A binder to the DUF3889 domain-containing protein from Ammoniphilus has to reconcile two kinds of chemistry. The site spans a helix and neighbouring strands, where aromatic and aliphatic side chains that favour burial lie among carboxylates that are costly to strip of water. The design considered here is a 65-residue minibinder. All structures and effects are computational, with each outcome decided by a prediction and none by an assay.

Target sequence: MKNSPRFFPRTFLTCLLLIFVFTQSIYAQEQEPDYAKWGEAAIAEVKKQYPESQETDYEYLGRKRVSQTESQDTFEFRVTTGGQKKLVRAYVSFHPQTNKLVRVRLTEVQP

Starting binder: EEEEVEEELAGIDLDNLDDPENFSKLQKVIFRILLRNPGARGDPKVAKLIRIYNKNFAKFLAKRA

In silico complex, binder last:
């Protein structure tokens, strides 16, 4: 029944492992801006407006600054819907300082 | 699927993403995967590619702008 002193070394190792796990989670959440989220916003809108579509291609056309409070990423998708291939251009507008989404606009363009 | 990801990564030099063409290929692979399955971001292999994309995107954008 006299095992109290031997708990500290194992408790130390367990606490170190838990601290390591927690720091990995926190580090992973804060490390990088999520630039991919604008492309994902465009994809979500394409799936919403073309729910039966099967996309076969993706192109990033670039970023333009529209104003001090609005930047725009442009993406282009080849979508197949109803057996027809369409070229859909997605304009993703966001606030460049807050990184909040402003709008997503889709336009069908002629191939 | 893991086989699909490896096939789409063929021909991409992930050690040379300073080359805009290699980065553009990575972009296309990531977003083709996400187009087919938007939930694929939860796949650890896809999440790793997205982290690589995010780490290099600002440099790629500066080279094109």
């Amino acid at each position: 029944m006299k095992n109290s002193p031997r708990f500290f070394p194992r408790t130390f190792l367990t606490c170190l492992l838990l601290i390591f796990v927690f720091t990995q989670s926190i580090y992973a959440q804060e490390q990088e801006p999520d630039y991919a989220k604008w492309g994902e916003a465009a994809i979500a809108e394409v799936k919403k407006q073309y729910p039966e579509s099967q996309e076969t291609d993706y192109e990033y056309l670039g970023r333009k600054r529209v104003s001090q409070t609005e930047s725009q990423d442009t993406f282009e998708f080849r979508v197949t819907t109803g057996g027809q291939k369409k070229l859909v251009r997605a304009y993703v507008s966001f606030h460049p300082q807050t990184n909040k989404l402003v709008r997503v606009r889709l336009t069908e363009v002629q191939p | 699927e893991e086989e699909e990801v490896e096939e789409e990564l063929a021909g991409i030099d992930l050690d040379n993403l300073d080359d805009p063409e290699n980065f553009s290929k990575l972009q296309k692979v990531i977003f083709r995967i996400l187009l087919r399955n938007p939930g694929a971001r939860g796949d650890p292999k896809v999440a790793k590619l997205i982290r690589i994309y995010n780490k290099n995107f600002a440099k790629f954008l500066a080279k094109r702008a």

Initially, the binder's second helix lays F31 and L35 against target I43 and its neighbours, while its third helix meets target Y35 and Y60. From the intervening loop, binder R41 pairs with target D34 and E40. Substitutions always refer to the binder, and each candidate is made from and compared with the baseline, the best design up to that point.

Relative to the baseline, Q27V/K28V/N54W is predicted to bind far worse, and the model cannot place it reliably. Valines cannot be expected to reproduce the reach of binder Q27 to target Y58 and Y60, or the salt bridge from K28 to target E59. Tryptophan replaces an asparagine that hydrogen-bonds to target D34 and the backbone of Y35 and A36. Any of these changes could be responsible.

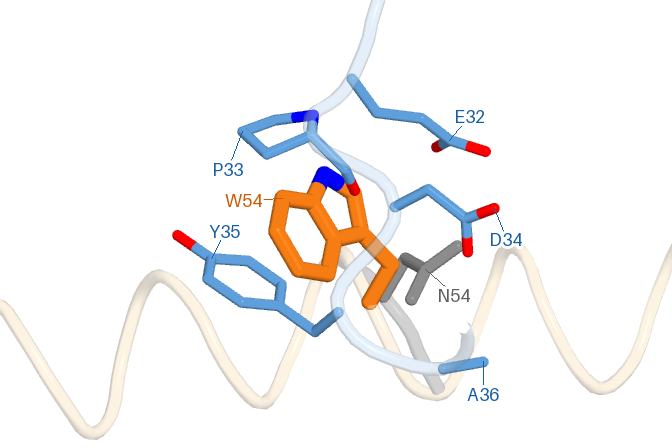
N54W overlaid on the baseline pose near target D34, Y35 and A36, with the old side chain gray, the new one orange and target residues blue. Here and below, any dashes link polar atoms that lie close in one sampled model; a bond that most other predictions lack is treated as absent in the text.

The F31Y/L34F/R51F candidate is also computed to bind far worse, with no dependable pose. Binder F31 sits against target A36, G39, I43 and Y58, a largely nonpolar surface where a hydroxyl may be unwelcome. However, L34F also enlarges the residue beside target E40, and R51F removes a charge that has no steady partner.

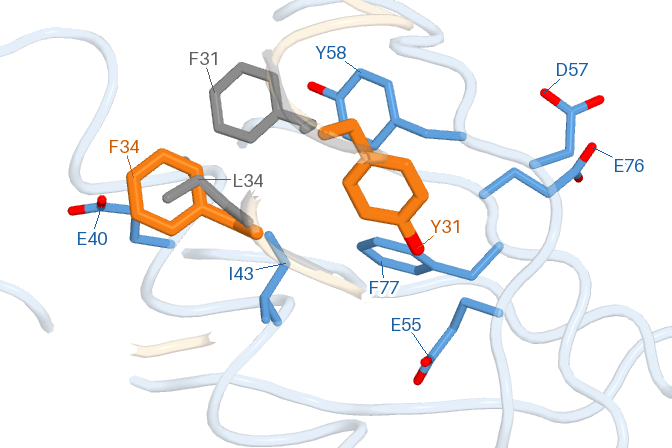
F31Y and L34F overlaid on the baseline pose near target E40, I43 and Y58.

With P38Q/A58P/F60Y, the result is a tighter predicted binder, which becomes the baseline. Loop residue 38 shifts from target K47 to I43, proline 58 packs against the target Y35 that alanine only grazed, and the ring at 60 stays on target Y60. Binder Q27 also gains a hydrogen bond to target Y58, and R64 reaches target Y60. The benefit cannot be assigned to one substitution.

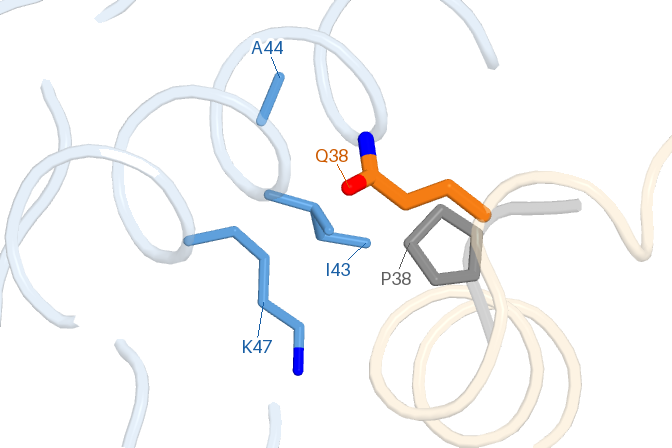
P38Q beside target I43, A44 and K47.

L35F is computed to stabilize binding and is carried forward. Leucine in the second helix touches target I43, E55 and F77. Phenylalanine keeps these, along with the backbone hydrogen bond to target K47, and extends its packing to V46, K47, S53, Q54 and V79. The ring appears to fill a pocket between the target's helix and strands that leucine only partly occupies. Nearby, binder K28 pairs with target D57, and R32 moves from D57 to E55.

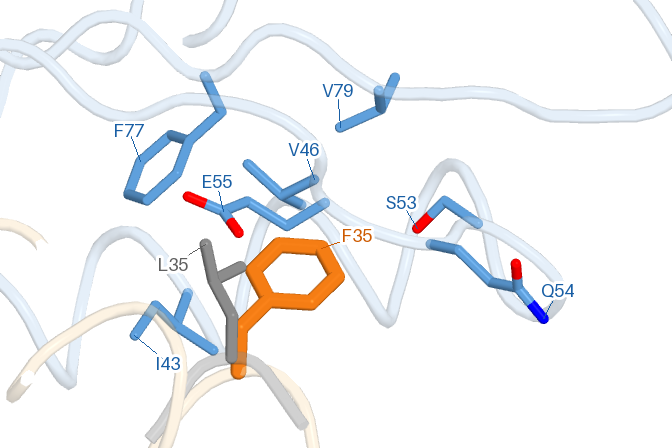
L35F among target I43, V46, F77 and V79.

N16D/R32K is expected to bind about as well as the baseline, which stands. Lysine still lies against target E55 but loses arginine's salt bridge, suggesting that this pair contributes little. Loop position 16 has no persistent contact in either form.

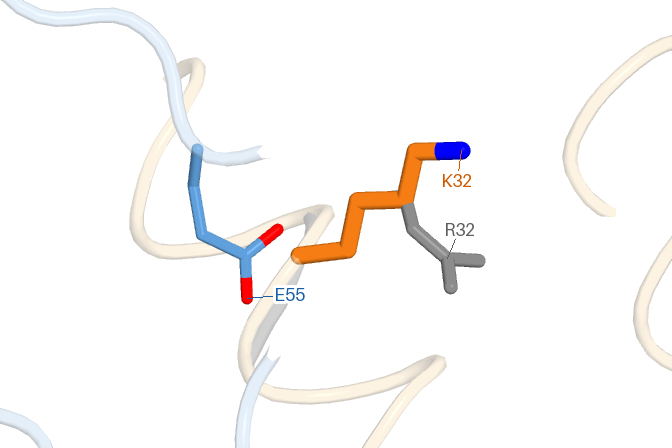
R32K beside target E55.

For V5I/R32K/A65Q, predicted binding is better, and all three substitutions are retained. Lysine 32 now scarcely meets target E55, and neither position 5 in the first helix nor the terminal position 65 holds a steady contact. The contacts do not explain the gain.

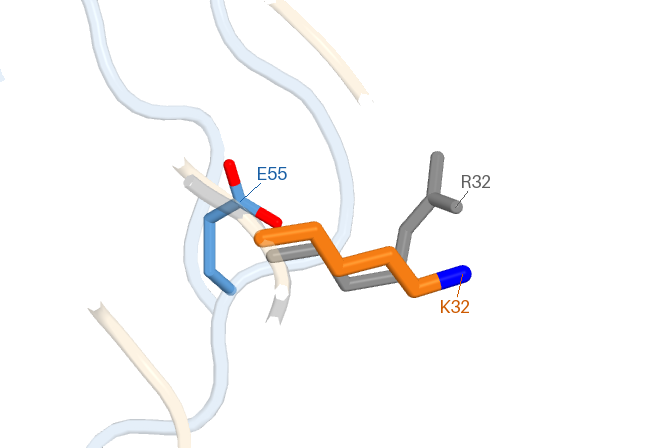
R32K and target E55.

F35W/R51A yields a looser predicted binder. Tryptophan touches the same pocket residues as phenylalanine, while alanine gives up a marginal contact with target E32. Elsewhere, binder Q27 loses its hydrogen bond to target Y58 and binder L61 leaves target Y60, although N54 gains packing on target Y35. The larger ring may disturb the seating of the helices, but R51A could also contribute.

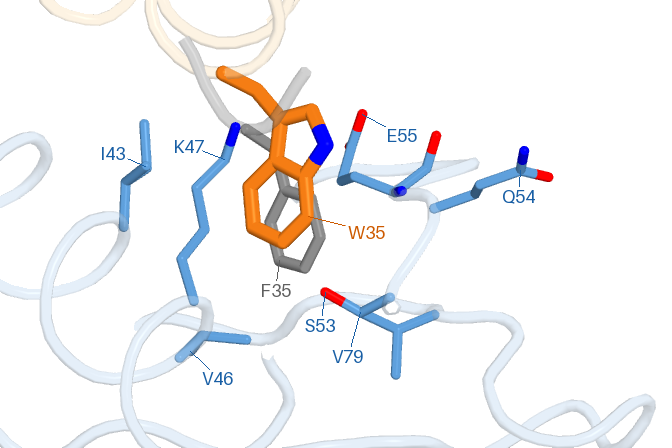
F35W among target I43, V46, K47 and V79.

R64M is predicted to be neutral for binding, leaving the baseline unchanged. Near the end of the third helix, arginine packs against target Y60 and L61 and hydrogen-bonds to their backbone. Methionine offers only packing, on target Y60 and G62, which seems an even exchange.

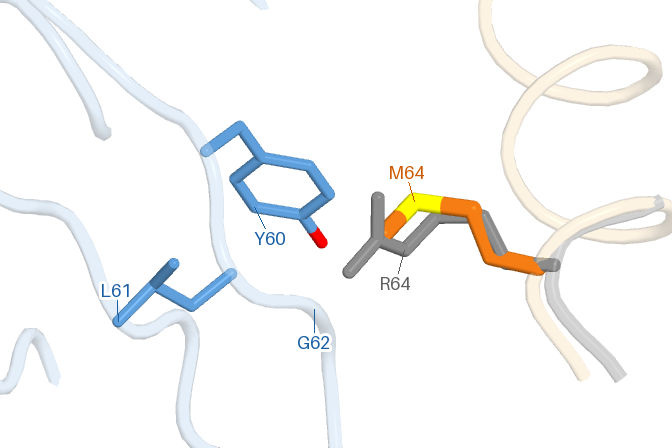
R64M beside target Y60, L61 and G62.

Q27Y/F31H/F57Q is expected to bind far worse, and its pose is uncertain. It replaces the glutamine bonded to target Y58 and makes two aromatic contacts more polar, at 31 against target I43 and at 57 against target Y35 and Y60. A loss of hydrophobic burial is plausible, though the effects are not separable.

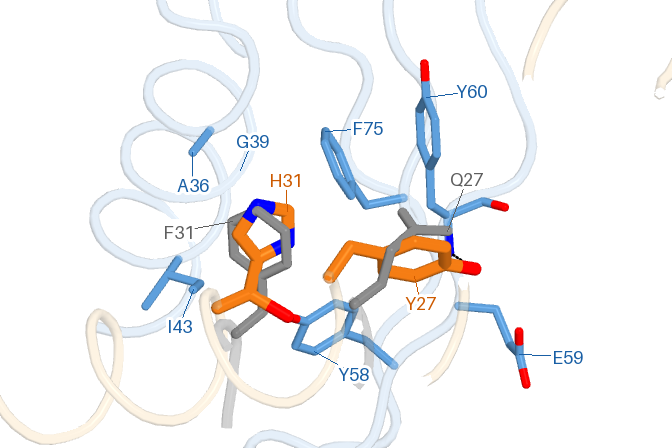
F31H and Q27Y near target I43, Y58 and Y60.

Modelled binding of K28Q/F35A/R36K is likewise far worse. Alanine 35 keeps the backbone bond to target K47 but packs only on I43 and T56, vacating most of the pocket. Glutamine 28 loses the salt bridge to target D57 and the bond to the Y58 backbone, and position 36 loses a faint contact with target K47. The emptied pocket is a likely cause, consistent with L35F, but is not isolated.

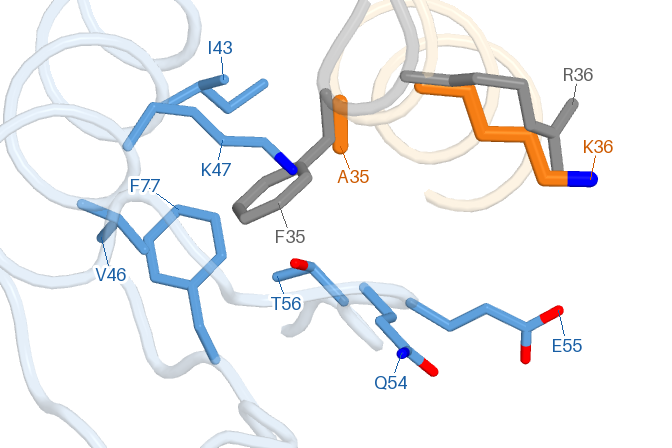
F35A and R36K near target I43, V46, K47 and F77.

Q27W/R51Y gives a much looser predicted binder with a shifted pose. Tyrosine 51 packs on target E32, but tryptophan 27 makes no steady contact in place of glutamine's bond to target Y58. Binder F35, Q38 and R64 lose target V79, I43 and Y60, respectively, so the new contact apparently fails to offset a wider disruption.

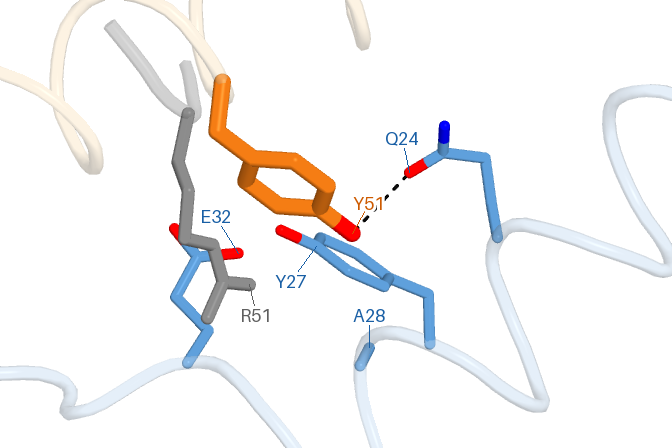
R51Y near target Y27, A28 and E32, with the old binder overlaid on the new pose.

The computed effect of F57L/R64Y is neutral, and it is not adopted. Leucine preserves the packing on target Y35 and Y60, suggesting that position 57 need not be aromatic. Tyrosine 64 loses arginine's contacts, perhaps compensated by binder Q27 reaching target Y60 and Q65 bonding to the target R63 backbone.

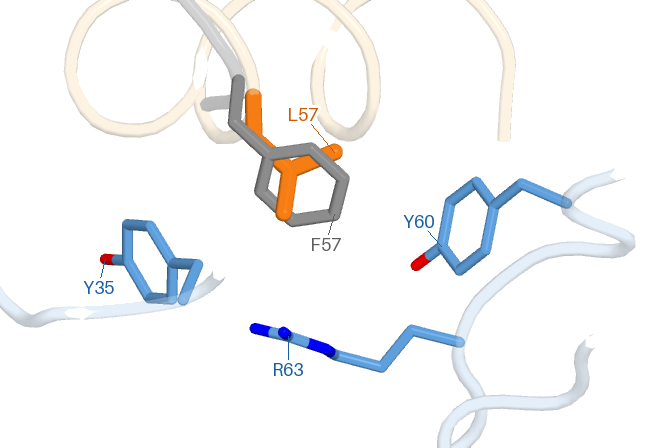
F57L beside target Y35, Y60 and R63.

R41A/N54D is predicted to bind worse than the baseline. Alanine abandons the salt bridges to target D34 and E40. Aspartate 54 keeps the bonds to the target Y35 and A36 backbone, but sets a negative charge beside D34 where asparagine formed a hydrogen bond. Both changes plausibly suit this acidic patch poorly.

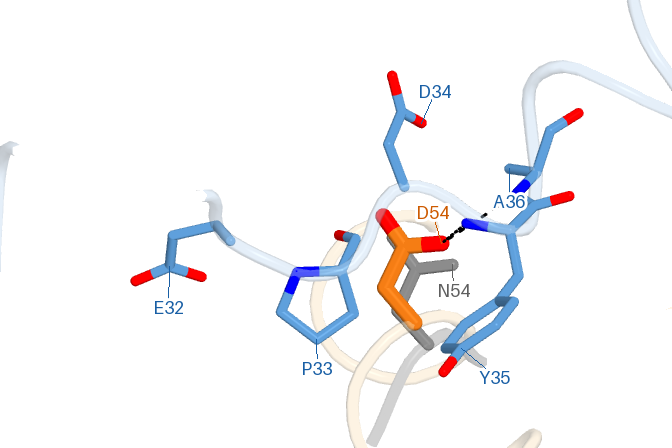
N54D beside target D34, Y35 and A36.

R41Y is also judged worse in the prediction. Tyrosine hydrogen-bonds to target D34 and packs on E40, yet both salt bridges are gone. This single substitution suggests that a neutral donor cannot replace the positive charge.

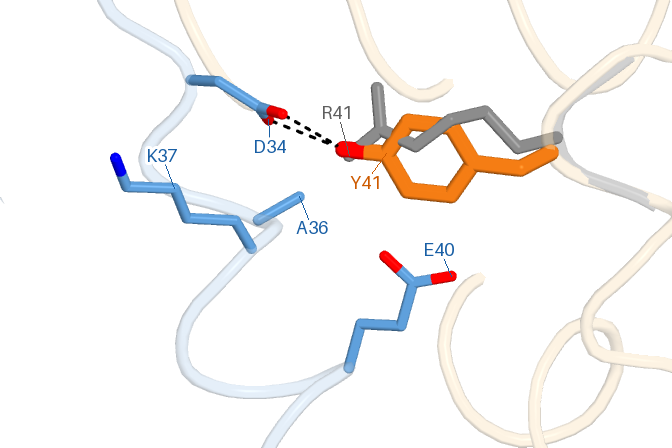
R41Y beside target D34 and E40.

R41F produces a weaker predicted binder as well. With neither charge nor hydroxyl, the ring finds no steady partner in target D34 or E40. Binder N54 also loses its bond to target D34, and Q38 its packing on target I43, so arginine may help to position the surrounding residues.

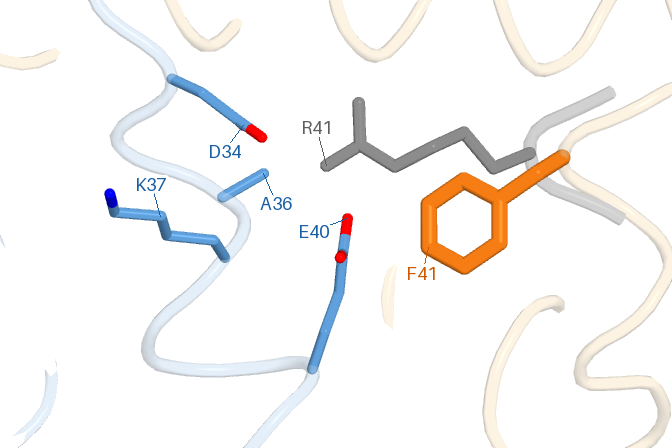
R41F near target D34, K37 and E40.

F57W is expected to leave binding about unchanged, and phenylalanine is kept. The indole packs on the same target Y35 and Y60, while binder N54 loses its bond to target D34. Extra bulk here seems tolerated but unrewarded.

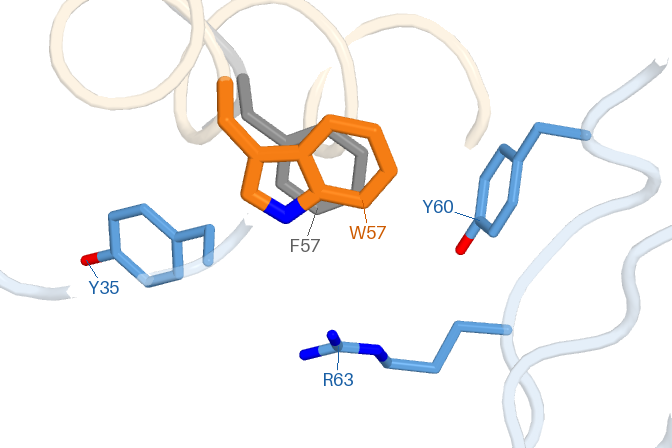
F57W beside target Y35, Y60 and R63.

E2D/R64M is predicted to bind better and becomes the baseline. Methionine again trades backbone hydrogen bonds for packing on target Y60 and G62. Binder Q65 bonds to the target R63 backbone, and binder Y60 leaves target Y60. Since R64M alone is neutral in the model, the gain seems to require E2D, but position 2 has no steady contact and the mechanism is unclear.

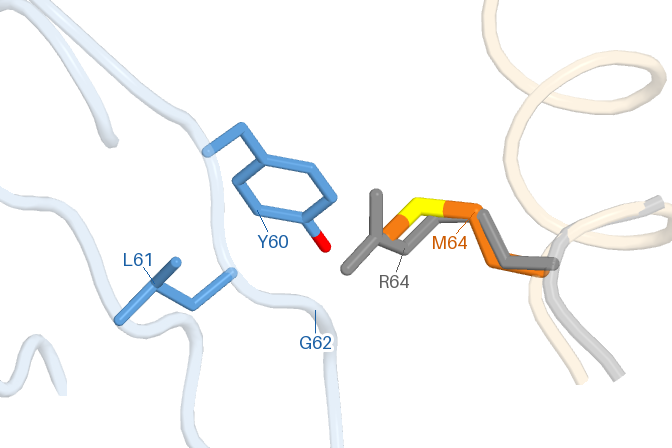
R64M near target Y60, L61 and G62.

K32Y/R41N/F57E is computed to bind far worse, with no trustworthy pose. Position 32 only brushes target E55 beforehand, but R41N removes the charge serving target D34 and E40, and F57E puts a carboxylate where a ring meets target Y35 and Y60. Either of the latter two could be costly.

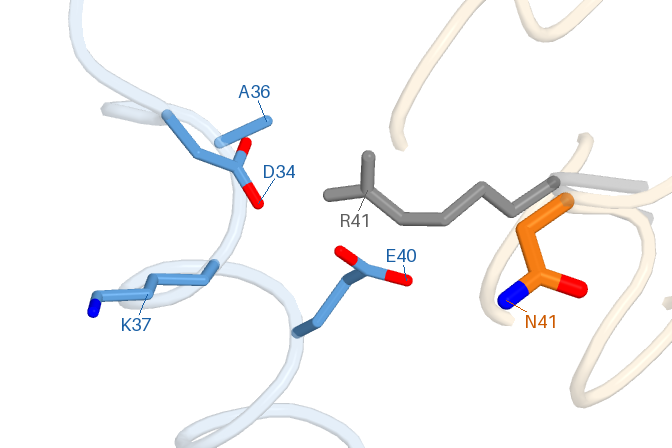
R41N overlaid on the baseline pose near target D34 and E40.

E7A/L14F/Q27M is predicted to destabilize binding greatly, and it too cannot be placed reliably. Positions 7 and 14 have no lasting target contact in the baseline, whereas methionine removes the amide bonded to target Y58. That loss is a reasonable suspect, although the other substitutions might disturb the binder's fold.

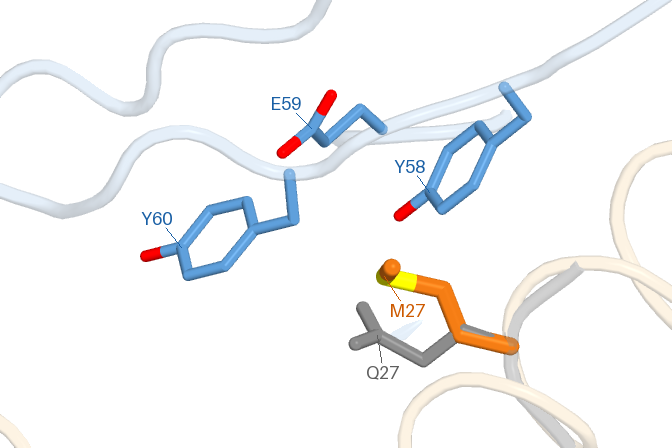
Q27M overlaid on the baseline pose near target Y58, E59 and Y60.

The best design overall is therefore E2D/V5I/R32K/L35F/P38Q/A58P/F60Y/R64M/A65Q, which has a confidently modelled interface and is predicted to bind far better than the start.

Final binder: EDEEIEEELAGIDLDNLDDPENFSKLQKVIFKILFRNQGARGDPKVAKLIRIYNKNFPKYLAKMQ

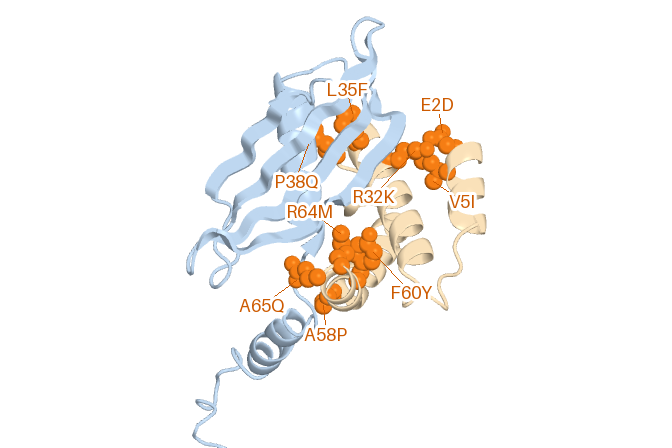
The final complex, with the target pale blue, the binder pale orange and side chains that differ from the start as orange spheres.

For this target, the predictions favour phenylalanine at binder position 35, filling the pocket lined by target I43, V46, F77 and V79, and arginine at 41, pairing with target D34 and E40. Both are supported by single substitutions. They also favour keeping binder F31 against target I43 and Y58, Q27 bonded to target Y58, K28 near target D57, and N54 bonded to target D34 and the adjoining backbone, although these are altered only in combinations. Position 57 appears to need a hydrophobic side chain against target Y35 and Y60, with latitude in size, while 32 and 64 are more permissive. The changes to avoid, on the same predictions, are removing the charge at 41 and, less certainly, shrinking or enlarging the ring at 35, placing an acid beside target D34, replacing Q27 with a nonpolar or aromatic residue, and making 31 or 57 polar.